# Changing a minibinder against sulfite oxidase

The target is the cytochrome b5 heme-binding domain of mouse mitochondrial sulfite oxidase.

Target sequence: PRMYSKEDVRSHNNPKTGVWVTLGSEVFDVTKFVDLHPGGPSKLMLAAGGPLEPFWALYAVHNQPHVRELLAEYKIGELN

Starting binder: MSVEEMSPEELYEELVKKIFKVADEILELAKEYGEDDLYDSVKALKAVAKQDLKEGILEGLPRDEKIETIRSMDNLLKYVKRLVSQ

Co-folded model of the target and the binder:
Amino acid sequence: PRMYSKEDVRSHNNPKTGVWVTLGSEVFDVTKFVDLHPGGPSKLMLAAGGPLEPFWALYAVHNQPHVRELLAEYKIGELN
Amino acid sequence: MSVEEMSPEELYEELVKKIFKVADEILELAKEYGEDDLYDSVKALKAVAKQDLKEGILEGLPRDEKIETIRSMDNLLKYVKRLVSQ
Repeated sequence: PRMYSKEDVRSHNNPKTGVWVTLGSEVFDVTKFVDLHPGGPSKLMLAAGGPLEPFWALYAVHNQPHVRELLAEYKIGELN
Repeated sequence: MSVEEMSPEELYEELVKKIFKVADEILELAKEYGEDDLYDSVKALKAVAKQDLKEGILEGLPRDEKIETIRSMDNLLKYVKRLVSQ
């Protein structure tokens, strides 16, 4: 898999650069996902450029069902 | 007492306590172990939760969502503790 630094992820924190998040060591480009979630894009943007776990914990029930399966389609690599 | 047995008022109080207790514990751990991205993320989460509390959003969550959030916050804390202990 392609490897990214935490700085690479941090620099992708808006729709212009792209919106990337991490889950564990995995990196996801969720730019298109943000546009498709009614009522949710502003909440997901709080995780933009950083770890998804804290926001997922607070807002997990407002995200789409089977979020982990859906998220797998947006994986671009891993942290290292 | 389990969250399924709590009255609506008890469940709301437990939800609020859990969110902020877990956030504060994680902020301490993240600072102690140099987890800067985690620290920044949880600080932002705490600020959002404070605003949601003020706006009545937390009180207005459906019962099942309050229960799920309490459990997910407990799980987040367990995850963070494992992360920093490695």

All structures and binding outcomes here are computed, and none has been measured.

1. Q: Is predicted binding better after the binder change Leu45→Met? A: Better, yes. On the binder's second helix, Leu45 rests against target Pro54 and Leu58. Methionine keeps both and adds target Phe55, probably because its longer, flexible chain reaches further into this hydrophobic patch. Binder Val48 also gains contact with target Leu58. This variant becomes the running best.

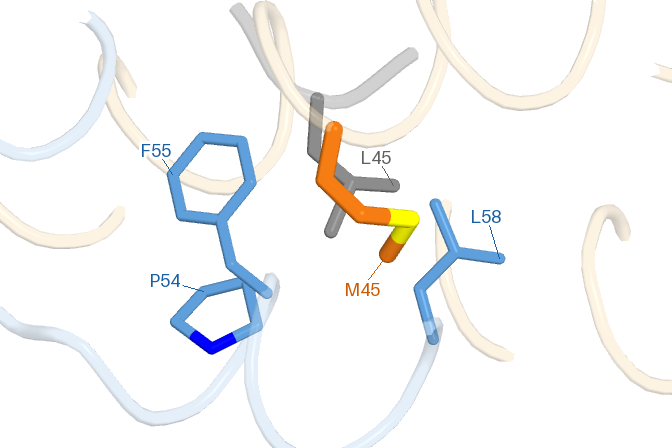
Leu45→Met beside target Pro54, Phe55 and Leu58, with the old side chain gray, the new one orange and target residues blue. Throughout, dashed lines are the polar contacts of just the one model drawn; the discussion ignores those that don't recur across predictions.

2. Q: Is modelled complex formation favoured or disfavoured by Gly60→Ser? A: Neither; it is about the same. Neither residue makes lasting contact with the target from this binder loop. Binder Glu65 picks up a hydrogen bond to target His62 without evident benefit, and the change is dropped.

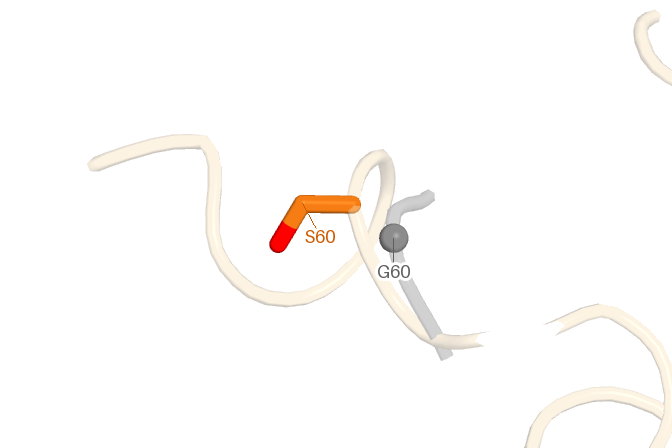
Gly60→Ser, with no target residue near enough to draw.

3. Q: Do Glu35→Asn and Thr69→Phe give better predicted affinity than the running best has? A: No, far poorer affinity. Binder loop residue Glu35 normally forms a salt bridge with target Lys6, and Thr69, on the third helix, meets target Leu58. The variant has no reliable bound structure. The lost charge, the bulky ring or both could be responsible.

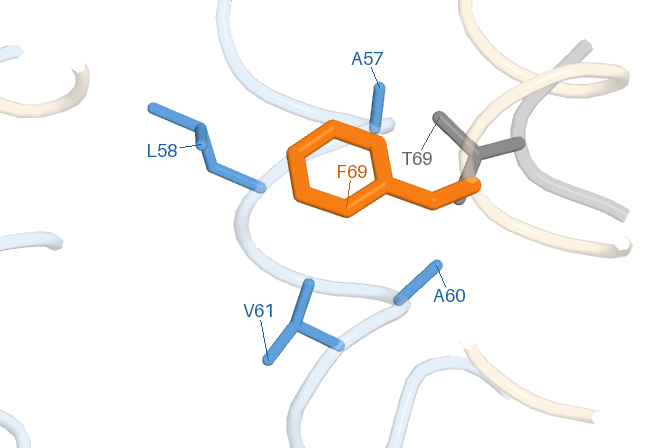
Thr69→Phe with target Ala57, Leu58, Ala60 and Val61.

4. Q: Is binding expected to improve after Ile19→Trp and Val48→Asp? A: No, it's far worse, and the binder cannot be placed with confidence. In the running best, first-helix Ile19 touches target Leu58, and Val48 touches target Leu58 and Tyr59. A large ring may crowd this patch, and a carboxylate may be costly to bury there.

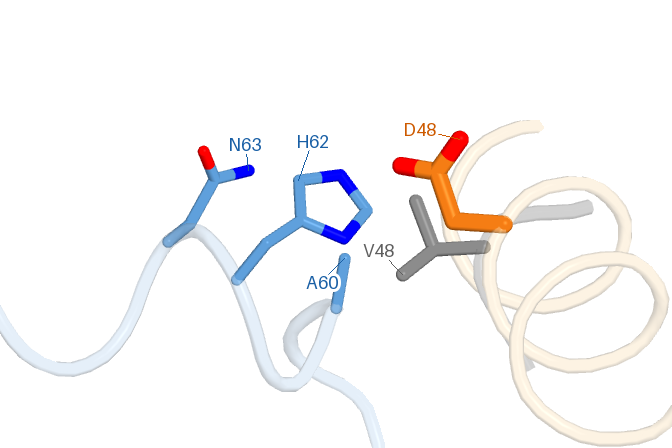
Val48→Asp with target Ala60, His62 and Asn63, the earlier binder overlaid on the new pose.

5. Q: Do Ser41→Val and Ala44→Asp favour or disfavour the predicted complex? A: They strongly disfavour it. On the binder's second helix, Ser41 lies against target Pro51 and Pro54, and Ala44 against target Phe55. No dependable arrangement survives the changes. Branching beside the prolines and negative charge beside an aromatic ring are both plausible causes.

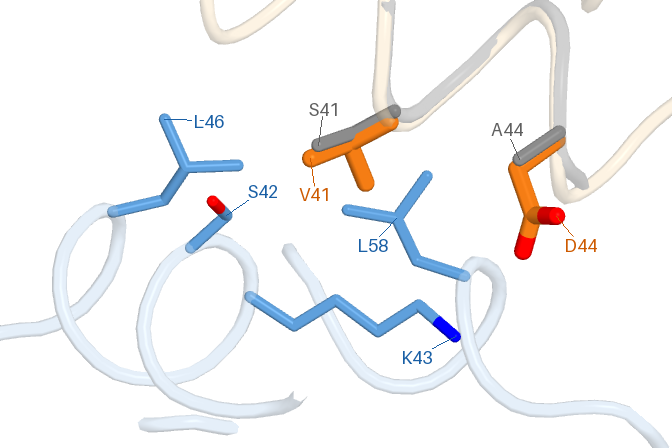
Ser41→Val and Ala44→Asp with target Ser42, Lys43, Leu46 and Leu58, the earlier binder overlaid on the new pose.

6. Q: Does Ser41→Met alone give better computed affinity than the running best has? A: No, far poorer affinity. Serine's fit against target Pro51 and Pro54 gives way to an uncertain placement. This single change suggests that a small polar residue suits the site better than a long hydrophobic one.

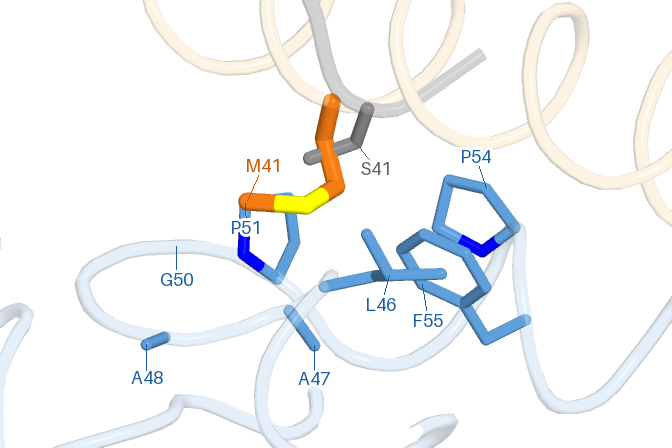
Ser41→Met with target Leu46, Pro51, Pro54 and Phe55.

7. Q: Is modelled binding better after Ser72→Val? A: No, it's much worse. Ser72, on the binder's third helix, touches target Ala57 and hydrogen-bonds to target Asn63. With valine, no convincing complex emerges. Losing the hydroxyl may matter, as may forcing a branched side chain into a close approach.

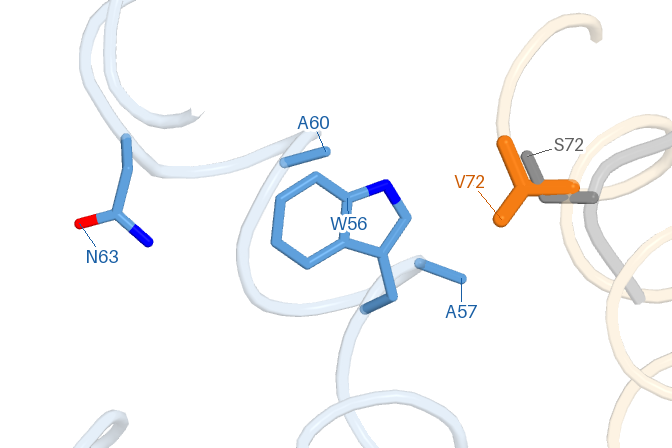
Ser72→Val with target Trp56, Ala57, Ala60 and Asn63.

8. Q: Is predicted complex formation favoured or disfavoured by Met45→Leu, Glu59→Ala and Gly60→Lys? A: Disfavoured. Returning to leucine gives up target Phe55, and binder Val48 and Ala49 lose target Leu58. New contacts, including a salt bridge from binder Asp40 to target Arg10, do not compensate. Neither changed loop residue engages the target, so the reversal is the likeliest cause.

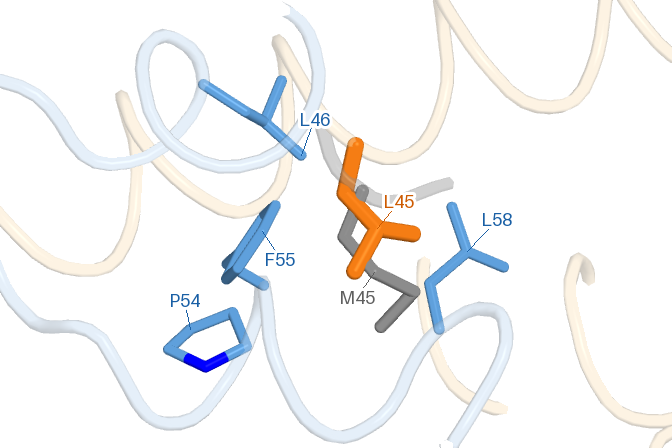
Met45→Leu with target Leu46, Pro54, Phe55 and Leu58.

9. Q: Do Ile19→Val and Asp52→Ile improve on the running best's expected affinity? A: No, it is far poorer, with no trustworthy placement. Shortening binder Ile19 may weaken its contact with target Leu58. Second-helix Asp52 only grazes target Tyr59, but isoleucine removes its charge and hydrogen-bonding ability. The two effects cannot be separated.

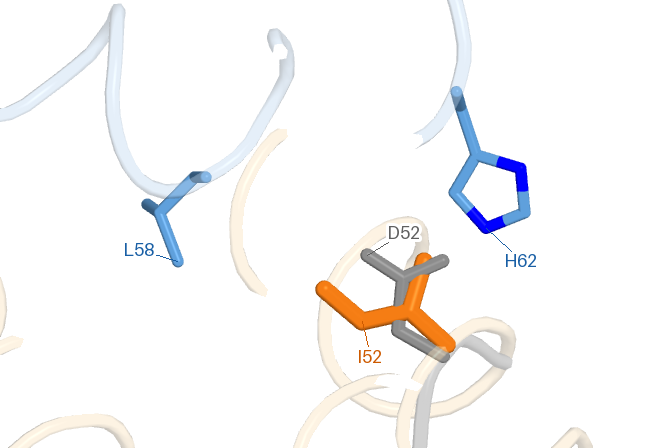
Asp52→Ile with target Leu58 and His62, the earlier binder overlaid on the new pose.

10. Q: Is predicted binding better after Glu35→Asp? A: Not better; essentially unchanged. The shorter acid hardly reaches target Lys6, and binder Val48 loses target Tyr59. The salt bridge to the lysine therefore seems to contribute little. The running best keeps Glu35.

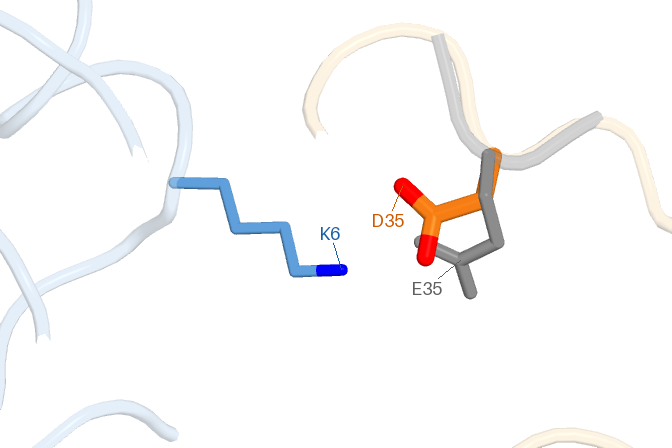
Glu35→Asp with target Lys6.

11. Q: Does Ala49→Trp favour or disfavour the modelled complex? A: It heavily disfavours it. Alanine's methyl group, on the binder's second helix, sits against target Leu58. With tryptophan the binder finds no well-defined position, most likely because the ring needs more room than is available.

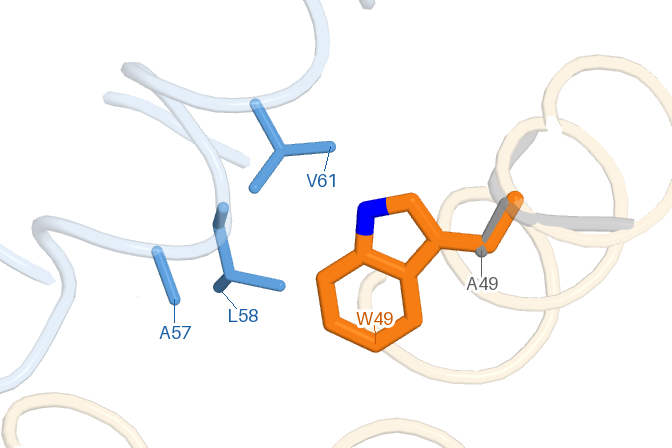
Ala49→Trp with target Ala57, Leu58 and Val61, the earlier binder overlaid on the new pose.

12. Q: Do Ser41→Tyr and Glu68→Tyr give better predicted affinity than the running best has? A: No, poorer affinity. Binder Tyr41 touches more of the target than serine does and hydrogen-bonds to the backbone of target Ala48 and Gly50. On the third helix, however, Tyr68 loses glutamate's hydrogen bond to target Asn63 and most of its contact with target Ala60. Binder Tyr79 also loses its hydrogen bond to target Glu53. The losses may outweigh the gains.

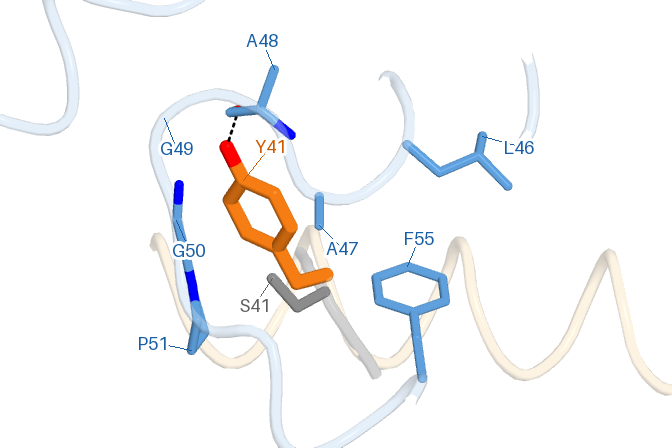
Ser41→Tyr with target Leu46, Ala48, Gly50, Pro51 and Phe55.

13. Q: Is computed binding better after Ala49→His and Tyr79→Asn? A: No, it's far worse, and the complex is unresolved. Histidine adds bulk where alanine meets target Leu58. Asparagine is probably too short to replace third-helix Tyr79, which lies against target Glu53 and hydrogen-bonds to it. Either change could do the damage.

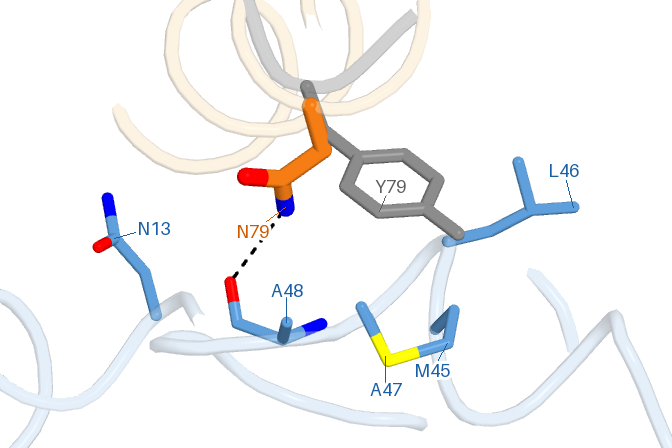
Tyr79→Asn with target Asn13, Met45, Leu46 and Ala48, the earlier binder overlaid on the new pose.

14. Q: Is predicted complex formation favoured or disfavoured by Ala44→Arg and Val48→Ala? A: Favoured. Where binder Ala44 touches target Phe55, arginine reaches out to hydrogen-bond with the backbone of target Leu46. Binder Ala48 only brushes target Leu46, Leu58 and Tyr59, giving up valine's firmer contact with the last two. The smaller residue may make room for arginine, though neither change is tested alone. Both carry forward.

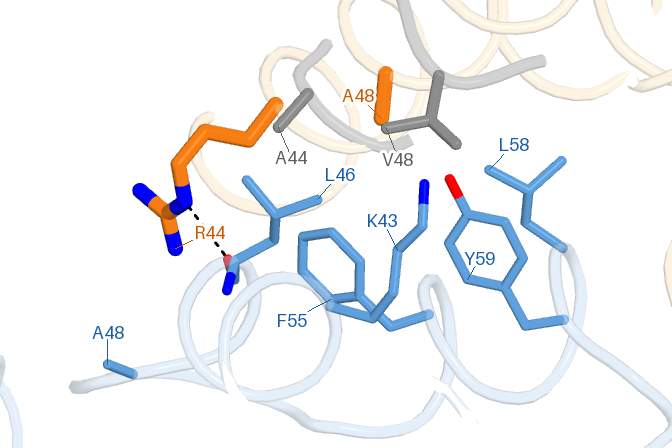
Ala44→Arg and Val48→Ala with target Leu46, Phe55, Leu58 and Tyr59.

15. Q: Do Ile26→Val and Glu68→Met give better modelled affinity than the running best has? A: Yes, slightly better. Binder Met68 keeps glutamate's contact with target Ala60 and adds target Val61, both suitable partners for a nonpolar chain. That is the likelier source of the gain, since position 26, on the binder's first helix, has no persistent target contact either way. Both changes are kept.

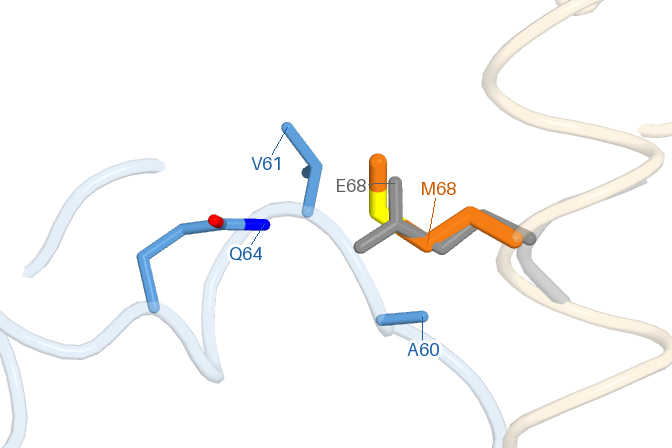
Glu68→Met with target Ala60, Val61 and Gln64.

16. Q: Is binding expected to be better after Asp52→Glu and Thr69→Arg? A: Not better; about the same. Binder Arg69 retains target Leu58, hydrogen-bonds to its backbone and reaches target Tyr59. Meanwhile, binder Glu52 loses aspartate's hydrogen bond to that tyrosine, and binder Ser41 loses one to the backbone of target Pro51. Gains and losses may cancel, and neither change is kept.

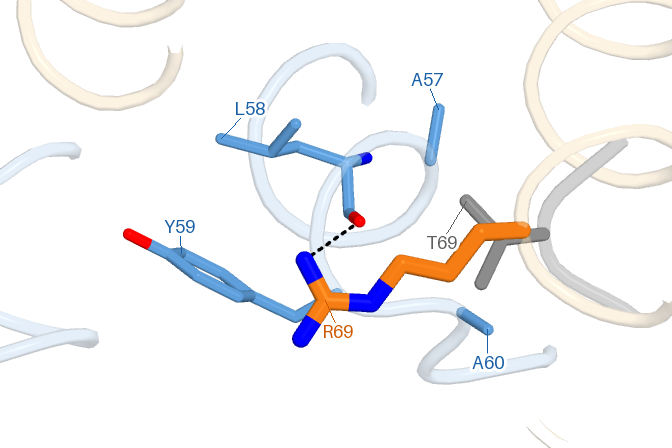
Thr69→Arg with target Ala57, Leu58, Tyr59 and Ala60.

17. Q: Do Ser7→Asn, Tyr12→Phe and Lys21→Ser favour or disfavour the computed complex? A: Neither; formation is largely unaffected. These positions, in a binder loop and the first helix, make no lasting target contact before or after. A salt bridge appears between binder Asp40 and target Arg10, but the running best stands.

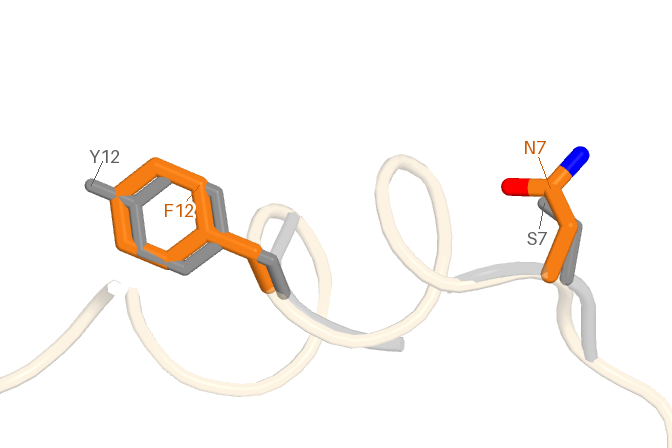
Ser7→Asn and Tyr12→Phe, with no target residue near enough to draw.

18. Q: Do Tyr12→Phe, Val42→Ala and Asp64→Asn give better predicted affinity than the running best has? A: Yes, better affinity. Binder Ala42 has less contact with target Pro54 than valine does, but binder Leu38 and Ser41 now meet that proline, and binder Asp37 meets target Pro51. Trimming may let the second helix settle closer. Binder positions 12 and 64, on the first and third helices, stay off the target, though they could help indirectly. All three changes carry forward.

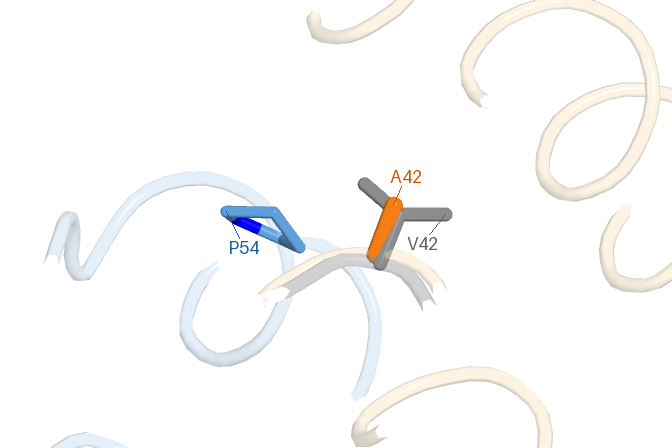
Val42→Ala with target Pro54.

19. Q: Is modelled binding better after Thr69→Phe, Ser72→Met and Met73→Ile? A: No, it's far worse, with no credible bound arrangement. On the running best's third helix, Thr69 meets target Leu58, while Ser72 and Met73 touch target Ala57, the serine also hydrogen-bonding to its backbone. Added bulk and a lost hydroxyl may spoil this fit, but no single change can be blamed.

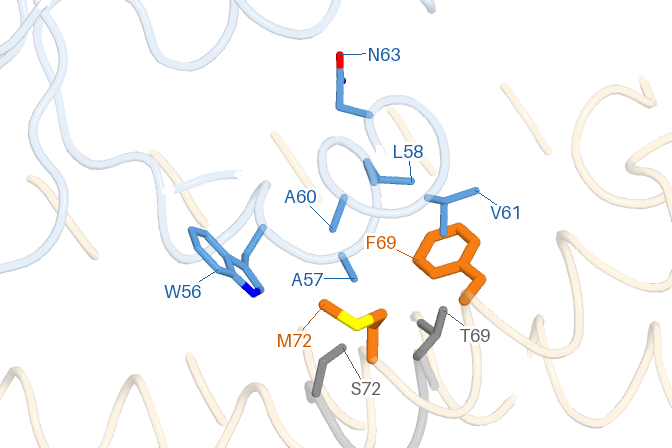
Ser72→Met and Thr69→Phe with target Trp56, Ala57, Leu58 and Ala60.

The best design overall is variant 18, predicted to bind far better than the start. It carries Tyr12→Phe, Ile26→Val, Val42→Ala, Ala44→Arg, Leu45→Met, Val48→Ala, Asp64→Asn and Glu68→Met.

Final binder: MSVEEMSPEELFEELVKKIFKVADEVLELAKEYGEDDLYDSAKRMKAAAKQDLKEGILEGLPRNEKIMTIRSMDNLLKYVKRLVSQ

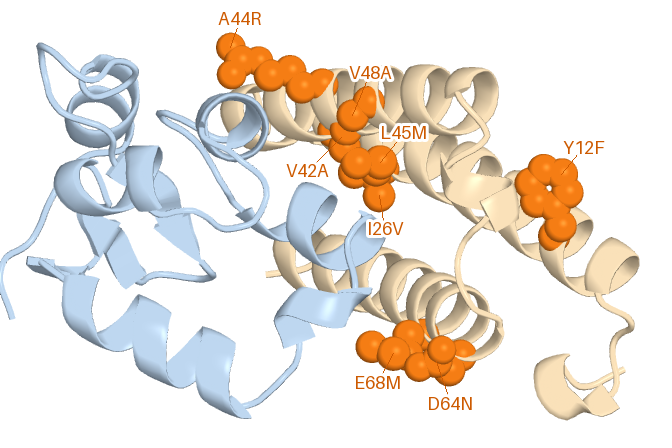
The final complex, with the target pale blue, the binder pale orange and side chains that differ from the start as orange spheres.

The predictions favour a binder that covers target Pro54, Phe55, Ala57 and Leu58 with closely fitted, mostly nonpolar side chains. On the binder, flexible Met45 has the clearest support, with Ile19, Leu38, Thr69, Met73 and Leu76 sharing the patch. Small residues appear to suit binder positions 41, 49 and 72. Alanines at 42 and 48, arginine at 44 and methionine at 68 also belong to favoured variants, though each arrives alongside other changes.

Around this core, binder Ser41, Arg44 and Ser72 hydrogen-bond to the target backbone, while binder Asp52 and Tyr79 bond to target Tyr59 and Glu53. Binder Glu35 and Asp37 pair with target Lys6 and Arg10, although the first of those bridges looks dispensable.

The predictions argue most directly against methionine at binder position 41, tryptophan at 49 and valine at 72. Combined changes also cast doubt on aspartate at 44 or 48, phenylalanine at 69 and replacing Ile19 or Tyr79. Size alone is not the rule, since a variant with arginine at 69 holds its ground. Added reach seems to help only when the surrounding fit survives.